Designing a minibinder against a GyrI-like domain-containing protein

The target is a GyrI-like domain-containing protein from Timonella senegalensis.

Target sequence: MPAVSGGQGFPEPQVVIGSAQDVAMVRAVVEVDKIPAFYDRAYPLLFGSLGARGIAPAGAPMGISFCAPTTTIELGAAVPVAGPVSDDGEVVAFALPGGPAAKVRFRGSYEQLPAVYSHIRSWLVNNGYTPGTVSWEQYVTEPGGDPEQNITDVFWAIG

Starting binder sequence: MITFRFLAKNSEKSFRELFKELRKINLSEIKKLRVYQTARFLAMAGIDFEVDIDDDGNITFSLIR

Co-folded model of the target and the binder:
Amino acid sequence: MPAVSGGQGFPEPQVVIGSAQDVAMVRAVVEVDKIPAFYDRAYPLLFGSLGARGIAPAGAPMGISFCAPTTTIELGAAVPVAGPVSDDGEVVAFALPGGPAAKVRFRGSYEQLPAVYSHIRSWLVNNGYTPGTVSWEQYVTEPGGDPEQNITDVFWAIG
Amino acid sequence: MITFRFLAKNSEKSFRELFKELRKINLSEIKKLRVYQTARFLAMAGIDFEVDIDDDGNITFSLIR
């Protein structure tokens, strides 16, 4: 990761202790080479379901990883909601657990996100924390403008 | 059209080179995000791969391991 990589160009992670958060989610175990197809189907299904029911999102869309990958990975495409929603086919209610996580608010192109994750993991280990298996991104800005103005909140649960 | 071979053992270099190649084509930010997401997880799993992006922006991953 170019000029801002190497950890020194990224914000220091903050340990946050959040409340449990209700989301609407499409969740699946997917083959890692099929991840684009999953998200391309899952987000339209998610927002289409909520839109048809008149349920407004309570926050920005999320991508959740529930496990360490092998040739497969368990992923969720999710969006916060004000309270638990009724299930609608593959769109289910889920309460993202509260508790400690390392958070970085990153401004910049998505190409730098792999380095942000490496930065968070290294910081956790170097500061005596155990990285958990759950991590997630929240896409604060909508894509379409200057990529250097994207804001992505990156979270890694602490075990 | 791009064909790029990603080596998990050299993931930092491979990411840098991959995104350099992606900047040369008219690929939407969402599609770039999907490439990053997939490449990161394959790299975490220690799996080498090729990524092909055709002139229509269709993305295909082919695992080498």

All structures and binding effects here are computed predictions, not measurements.

The first step is F19→L + Y36→T + R40→E + L63→R, and the predicted outcome, compared with the parent sequence, is a large loss. In the parent, binder Y36 lies against target L113 and P114 and hydrogen bonds to E137, while binder R40 rests on target P114 and Y117. Threonine shortens the reach of one and glutamate reverses the charge of the other. The variant cannot be docked reliably, and no single change can be blamed.

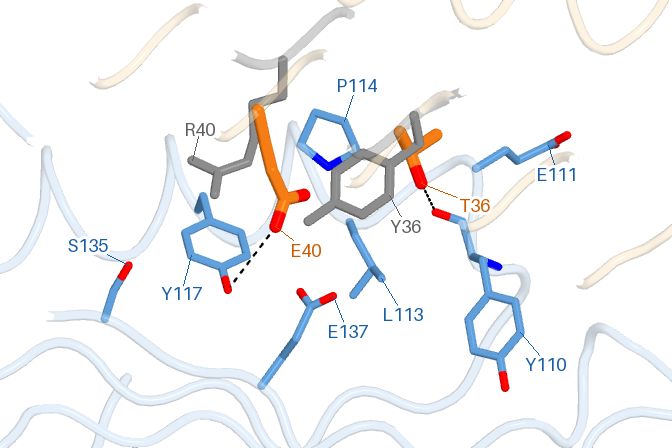
Y36→T and R40→E near target L113, P114, Y117 and E137, with old side chains gray, new ones orange and target residues blue. Only one of the repeated predictions is pictured each time, with dashes for its possible hydrogen bonds; the text goes by what most predictions agree on, which may be fewer bonds.

Against the target, the F15→I + R16→W + R34→A + A45→V variant is predicted to perform far worse than the parent sequence. R34, on the binder's second helix, normally lies along target P36 and Y39 and forms a salt bridge with D40. Alanine can supply neither the length nor the charge. That is one possible cause, though the variant's placement is too uncertain to tell.

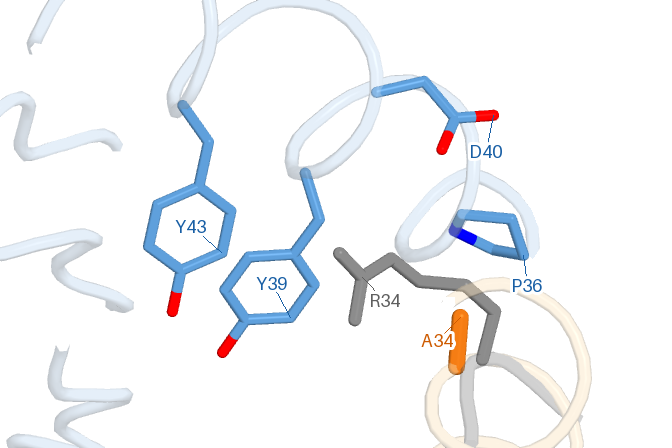
R34→A, laid onto the parent's pose, beside target P36, Y39, D40 and Y43.

According to the structural model, F19→M + I30→T + L42→T + A45→M sharply decreases binding. The threonines give up the hydrophobic contacts that binder I30 and L42 make with target P143 and V32. Binder M19 still meets target E111, but M45 moves from target T70 to A68 and I73, and binder F41 and M44 both leave target P69. The longer side chain at 45 may be disturbing the fit against this loop.

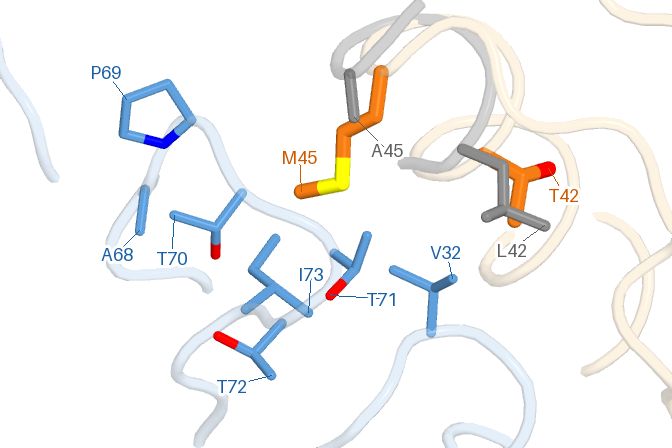
A45→M and L42→T with target V32 and the stretch from A68 to I73.

Should E29→L + L33→I + Q37→F + L42→N be made, recognition of the target is expected to deteriorate badly. No dependable complex emerges. In the parent, binder L33 sits against target Y110 and Y139, and binder Q37 hydrogen bonds to Y139. Phenylalanine cannot make that bond, and asparagine at 42 puts a polar group beside target V32, so there are several suspects.

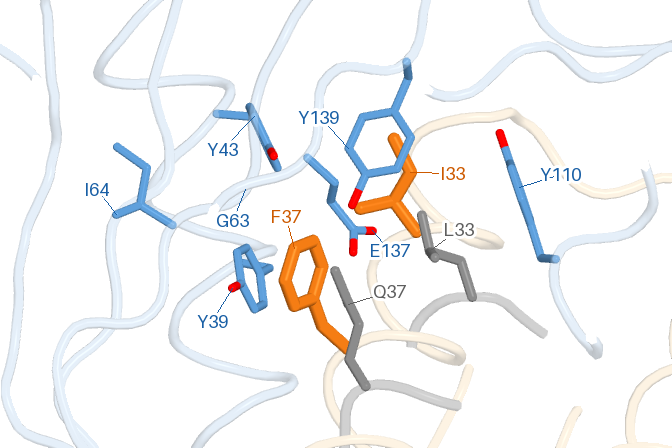
Q37→F and L33→I among target Y39, Y43, Y110, E137 and Y139.

With Y36→Q, predicted binding goes down steeply. This change is made alone, and it is enough to leave the binder without a convincing placement. Glutamine can still hydrogen bond, but it lacks the broad ring that tyrosine sets against target L113 and P114. I infer that a polar tip alone is not enough here.

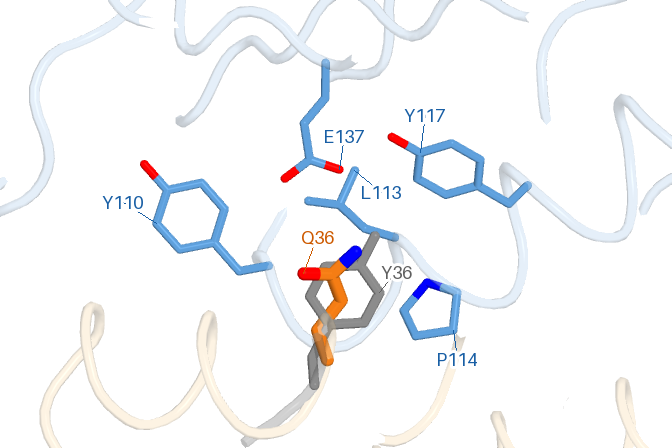
Y36→Q beside target Y110, L113, P114, Y117 and E137.

For L33→W + M44→Y + A45→Q + L63→H, the computed outcome relative to the parent sequence is a large loss. Larger side chains replace binder L33, beside target Y110 and Y139, and binder M44 and A45, beside target P69 and T70. Crowding is plausible at either site, but there is no trustworthy pose to check it against.

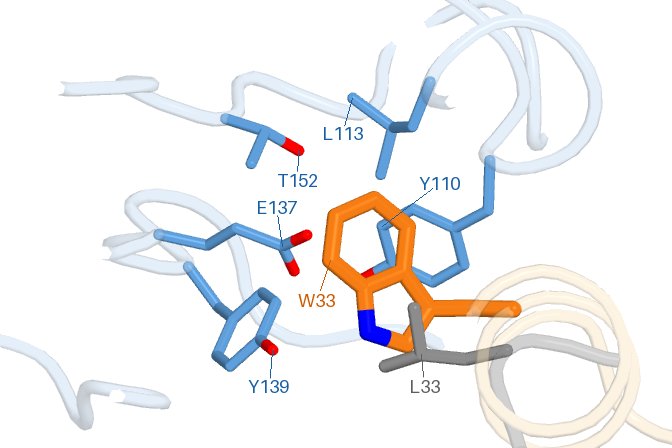
L33→W, laid onto the parent's pose, near target Y110, L113, E137 and Y139.

The R40→E variant is predicted to perform worse than the parent sequence. Glutamate keeps the contact with target P114 but loses Y117, whose ring suits a long, positively charged neighbor. Binder F15 also leaves target P114, binder F41 leaves target S65, and the hydrogen bond to target Y139 passes from binder Q37 to R34. The drop is milder than in the first step, suggesting that the other changes there add to the damage.

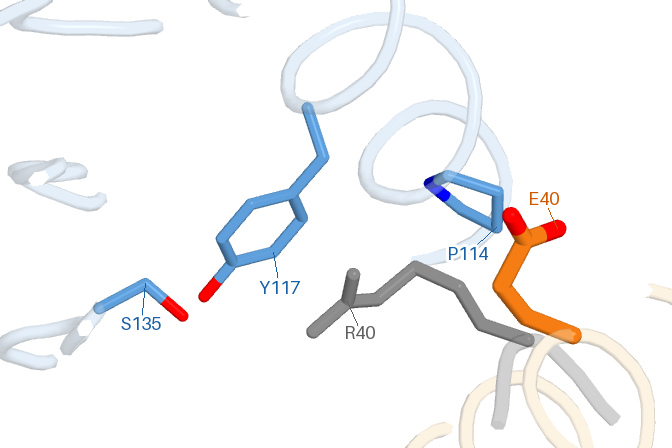
R40→E with target P114, Y117 and S135.

In the model, R16→W + T38→F + R40→V + F61→N greatly decreases binding, and the binder finds no well-defined position. In the parent, binder T38 and F61 both touch target P36, with F61 also reaching D33 from the third strand. The changes add bulk on one side of that proline, remove a ring on the other and shorten residue 40. Any of these could matter.

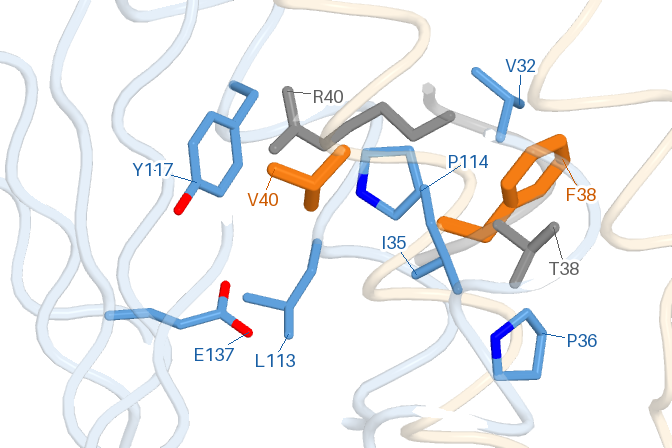
T38→F and R40→V near target I35, P36, P114 and Y117.

If Y36→I + T38→P + R40→I + L42→E is made, predicted recognition deteriorates severely. The binder shifts on the target. Its I36 touches target Y110, E111 and P114 but cannot hydrogen bond to E137, while I40 stays by target P114 and Y117. Binder F41 loses target I35 and P69, and binder M44 loses P69 too. Proline may distort the binder's helix, and E42 brings a charge up to hydrophobic target V32 and I73.

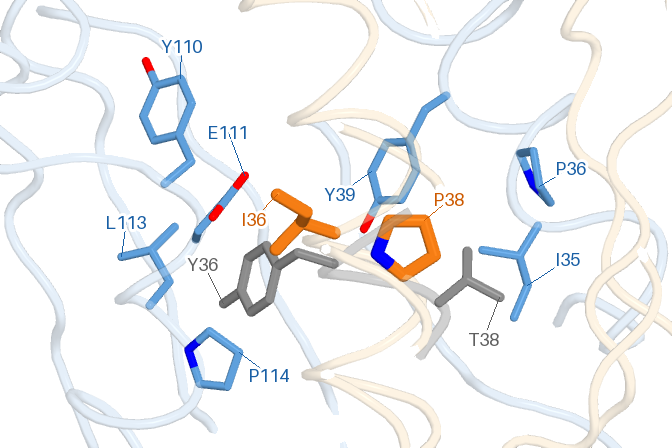
Y36→I and T38→P with target I35, P36, Y39, Y110, E111 and P114.

On F15→V + R16→M + F19→L + Y36→F: computed binding falls a long way, with no reliable docking. Phenylalanine keeps the ring at 36 but lacks the hydroxyl for bonding to target E137. The binder's first helix also loses the rings that meet target P114 and E111, so this step cannot tell us what the hydroxyl alone is worth.

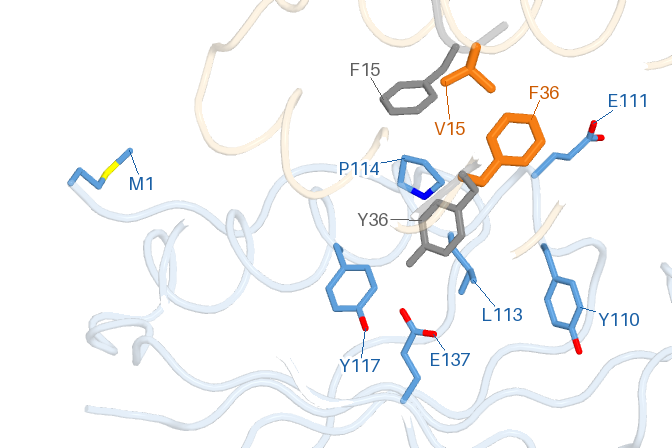
Y36→F and F15→V near target Y110, E111, L113, P114 and E137.

The predicted outcome for F41→L, set against the parent sequence, is a wash. Binder F41 sits in a mostly hydrophobic pocket formed by target I35, S65, P69, I73 and L75. Leucine retains only I35 and I73, yet apparently fills enough of the space, so an aromatic ring seems optional. The parent keeps F41.

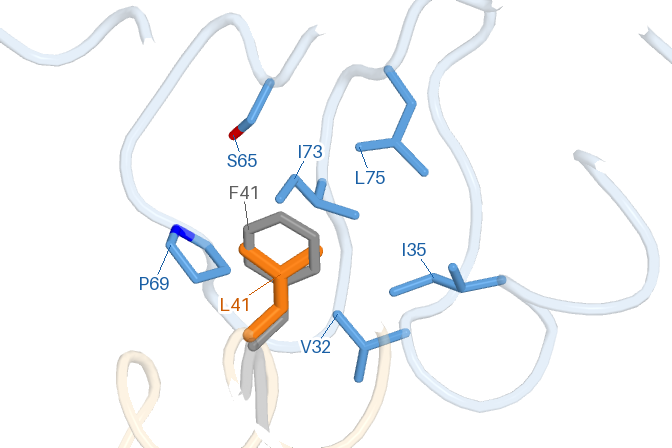
F41→L among target V32, I35, S65, P69, I73 and L75.

Against the target, the E29→Q variant is predicted to perform better than the parent sequence. Near the start of the binder's second helix, E29 touches target P147, and glutamine keeps that contact while adding P143. This target loop carries the acidic D146, so removing a negative charge may help, as may gaining an amide that can donate hydrogen bonds. The variant becomes the parent sequence.

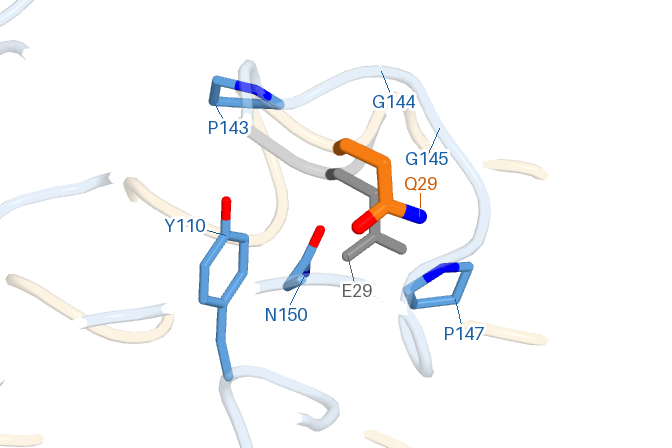
E29→Q beside target Y110, P143, G144, G145, P147 and N150.

According to the structural model, L42→I + I47→L + V51→L + L63→I increases binding. Binder I42 stays against target V32, and binder L47, in a loop, stays against target T71. On the binder's strands, I63 turns a marginal contact with target D33 into a firmer one, while residue 51 remains without a lasting target contact. These swaps all preserve hydrophobic character and may refine the fit or the fold, but none can be credited separately. All are carried forward with Q29.

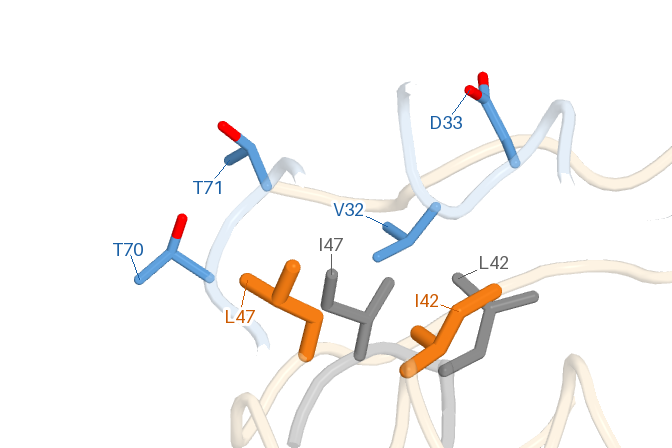
I47→L and L42→I with target V32, D33, T70 and T71.

Should F41→V be made, recognition is expected to deteriorate sharply. Like leucine earlier, valine keeps only target I35 and I73, so the pocket contacts alone do not explain the difference. Here, though, binder M44 and A45 lose target P69, and binder Q37 loses a hydrogen bond it now makes to target E137. New contacts from binder R40 and I63 to target S65 and V32 do not compensate. Valine is probably too short for the pocket, and its branching suits a helix less well.

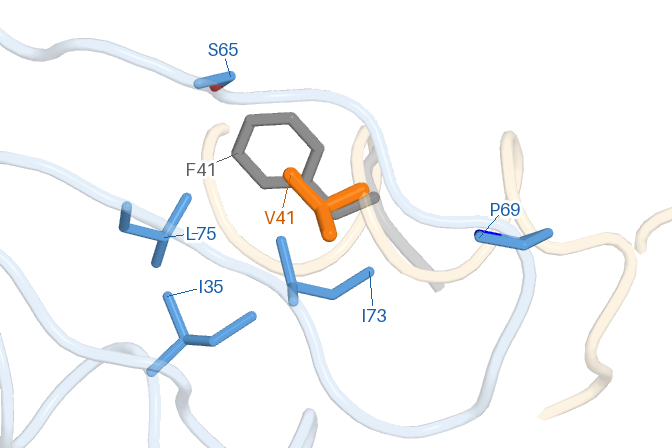
F41→V among target I35, S65, P69, I73 and L75.

With R16→L + L33→W + Y36→N + R40→I, predicted binding drops heavily and the pose becomes uncertain. In the current parent, binder R16 touches target M1, and binder Y36 lies against target Y110, E111 and P114. Asparagine removes that ring just as tryptophan adds bulk a helical turn away. This agrees with the Y36→Q result, although the causes cannot be separated.

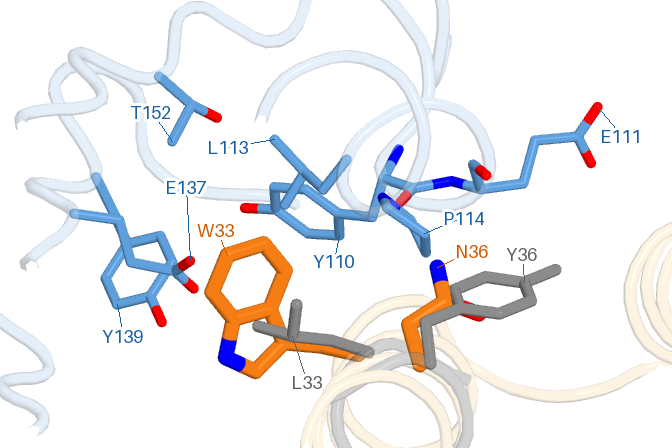
L33→W and Y36→N, laid onto the parent's pose, near target Y110, E111, P114 and Y139.

For M44→E, the computed outcome against the parent sequence is roughly a draw. Glutamate keeps methionine's contact with target P69 and adds M1, while elsewhere binder R34 loses its salt bridge with target D40. Position 44 seems to tolerate a charge, and that salt bridge may be dispensable or offset here. The parent retains M44.

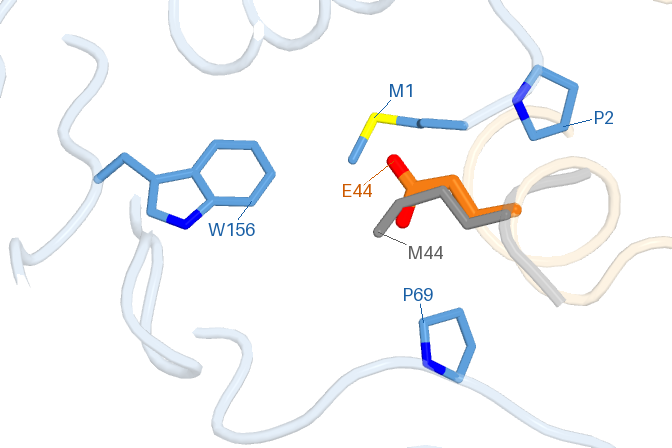
M44→E with target M1, P2, P69 and W156.

The S11→P variant is predicted to perform on par with the parent sequence. Neither residue makes a persistent contact with the target. Position 11 lies early in the binder's first helix, where proline is generally easier to accommodate than in mid-helix. The change is not carried forward.

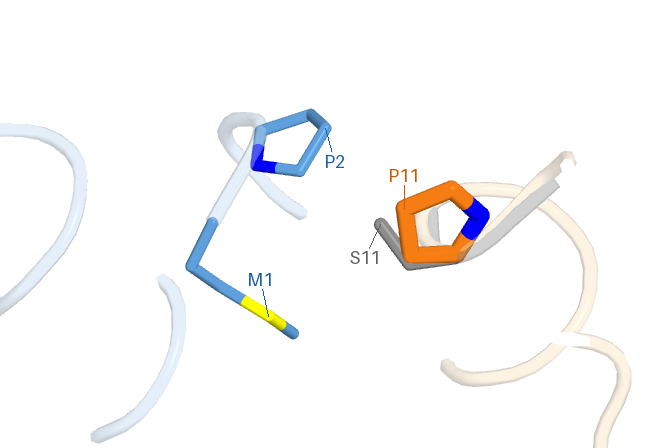
S11→P with target M1 and P2.

In the model, F19→Y + I42→L + M44→R + A45→V strongly decreases binding. The changed residues mostly keep their partners, though binder Y19 no longer touches target M1. The other losses are indirect: binder R23 loses its salt bridge with target E111, binder F41 leaves target L75, and binder L47 leaves target T71. Extra bulk against target P69 and T70 might nudge the helix out of place, but that is only one possible reading.

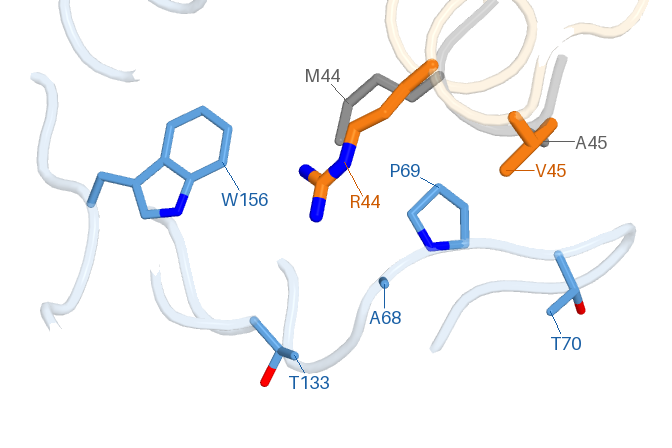
M44→R and A45→V near target A68, P69, T70, T133 and W156.

The best design overall carries E29→Q + L42→I + I47→L + V51→L + L63→I. It is predicted to bind far better than the starting binder, and its interface is modelled with confidence.

Final binder sequence: MITFRFLAKNSEKSFRELFKELRKINLSQIKKLRVYQTARFIAMAGLDFELDIDDDGNITFSIIR

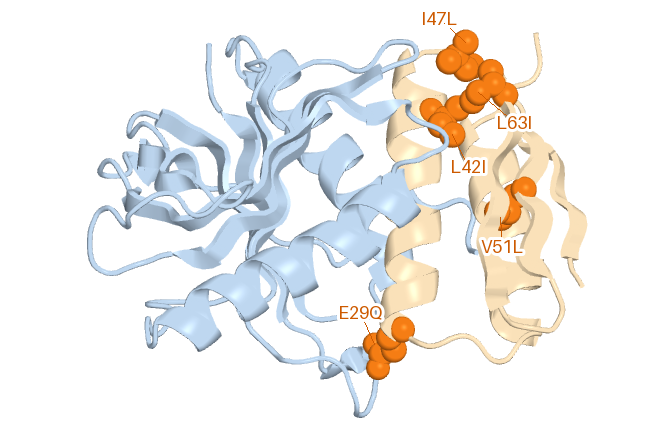
The whole final complex, with the target pale blue, the binder pale orange and the side chains that differ from the start as orange spheres.

For this target, the predictions favor a binder whose second helix carries most of the interface, and the clearest evidence comes from single changes. Position 36 favors tyrosine against target Y110, E111 and P114. Position 41 wants a sizeable hydrophobic side chain, phenylalanine or leucine, by target I35 and I73. Position 40 prefers arginine to glutamate beside target Y117. Position 29 prefers neutral glutamine, which in the final model touches target Y110, P143 and P147 and hydrogen bonds to N150 and the backbone of G145.

The support elsewhere comes from grouped changes and modelled contacts, so it is weaker. It favors L33 against target Y110 and Y139, Q37 bonding to target E137 and Y139, and R34 beside target D40. Binder positions 30, 42, 47 and 63 suit aliphatic side chains, and 45 appears to suit a small one. Binder F15, F19, R23 and F61 provide flanking contacts, while 11 and 44 show some tolerance.

The predictions argue against glutamine at 36, glutamate at 40 and valine at 41. More tentatively, they discourage extra bulk at 33 or 45, polar residues at 42, and replacing several of the second helix's contact residues with very different chemistry at once.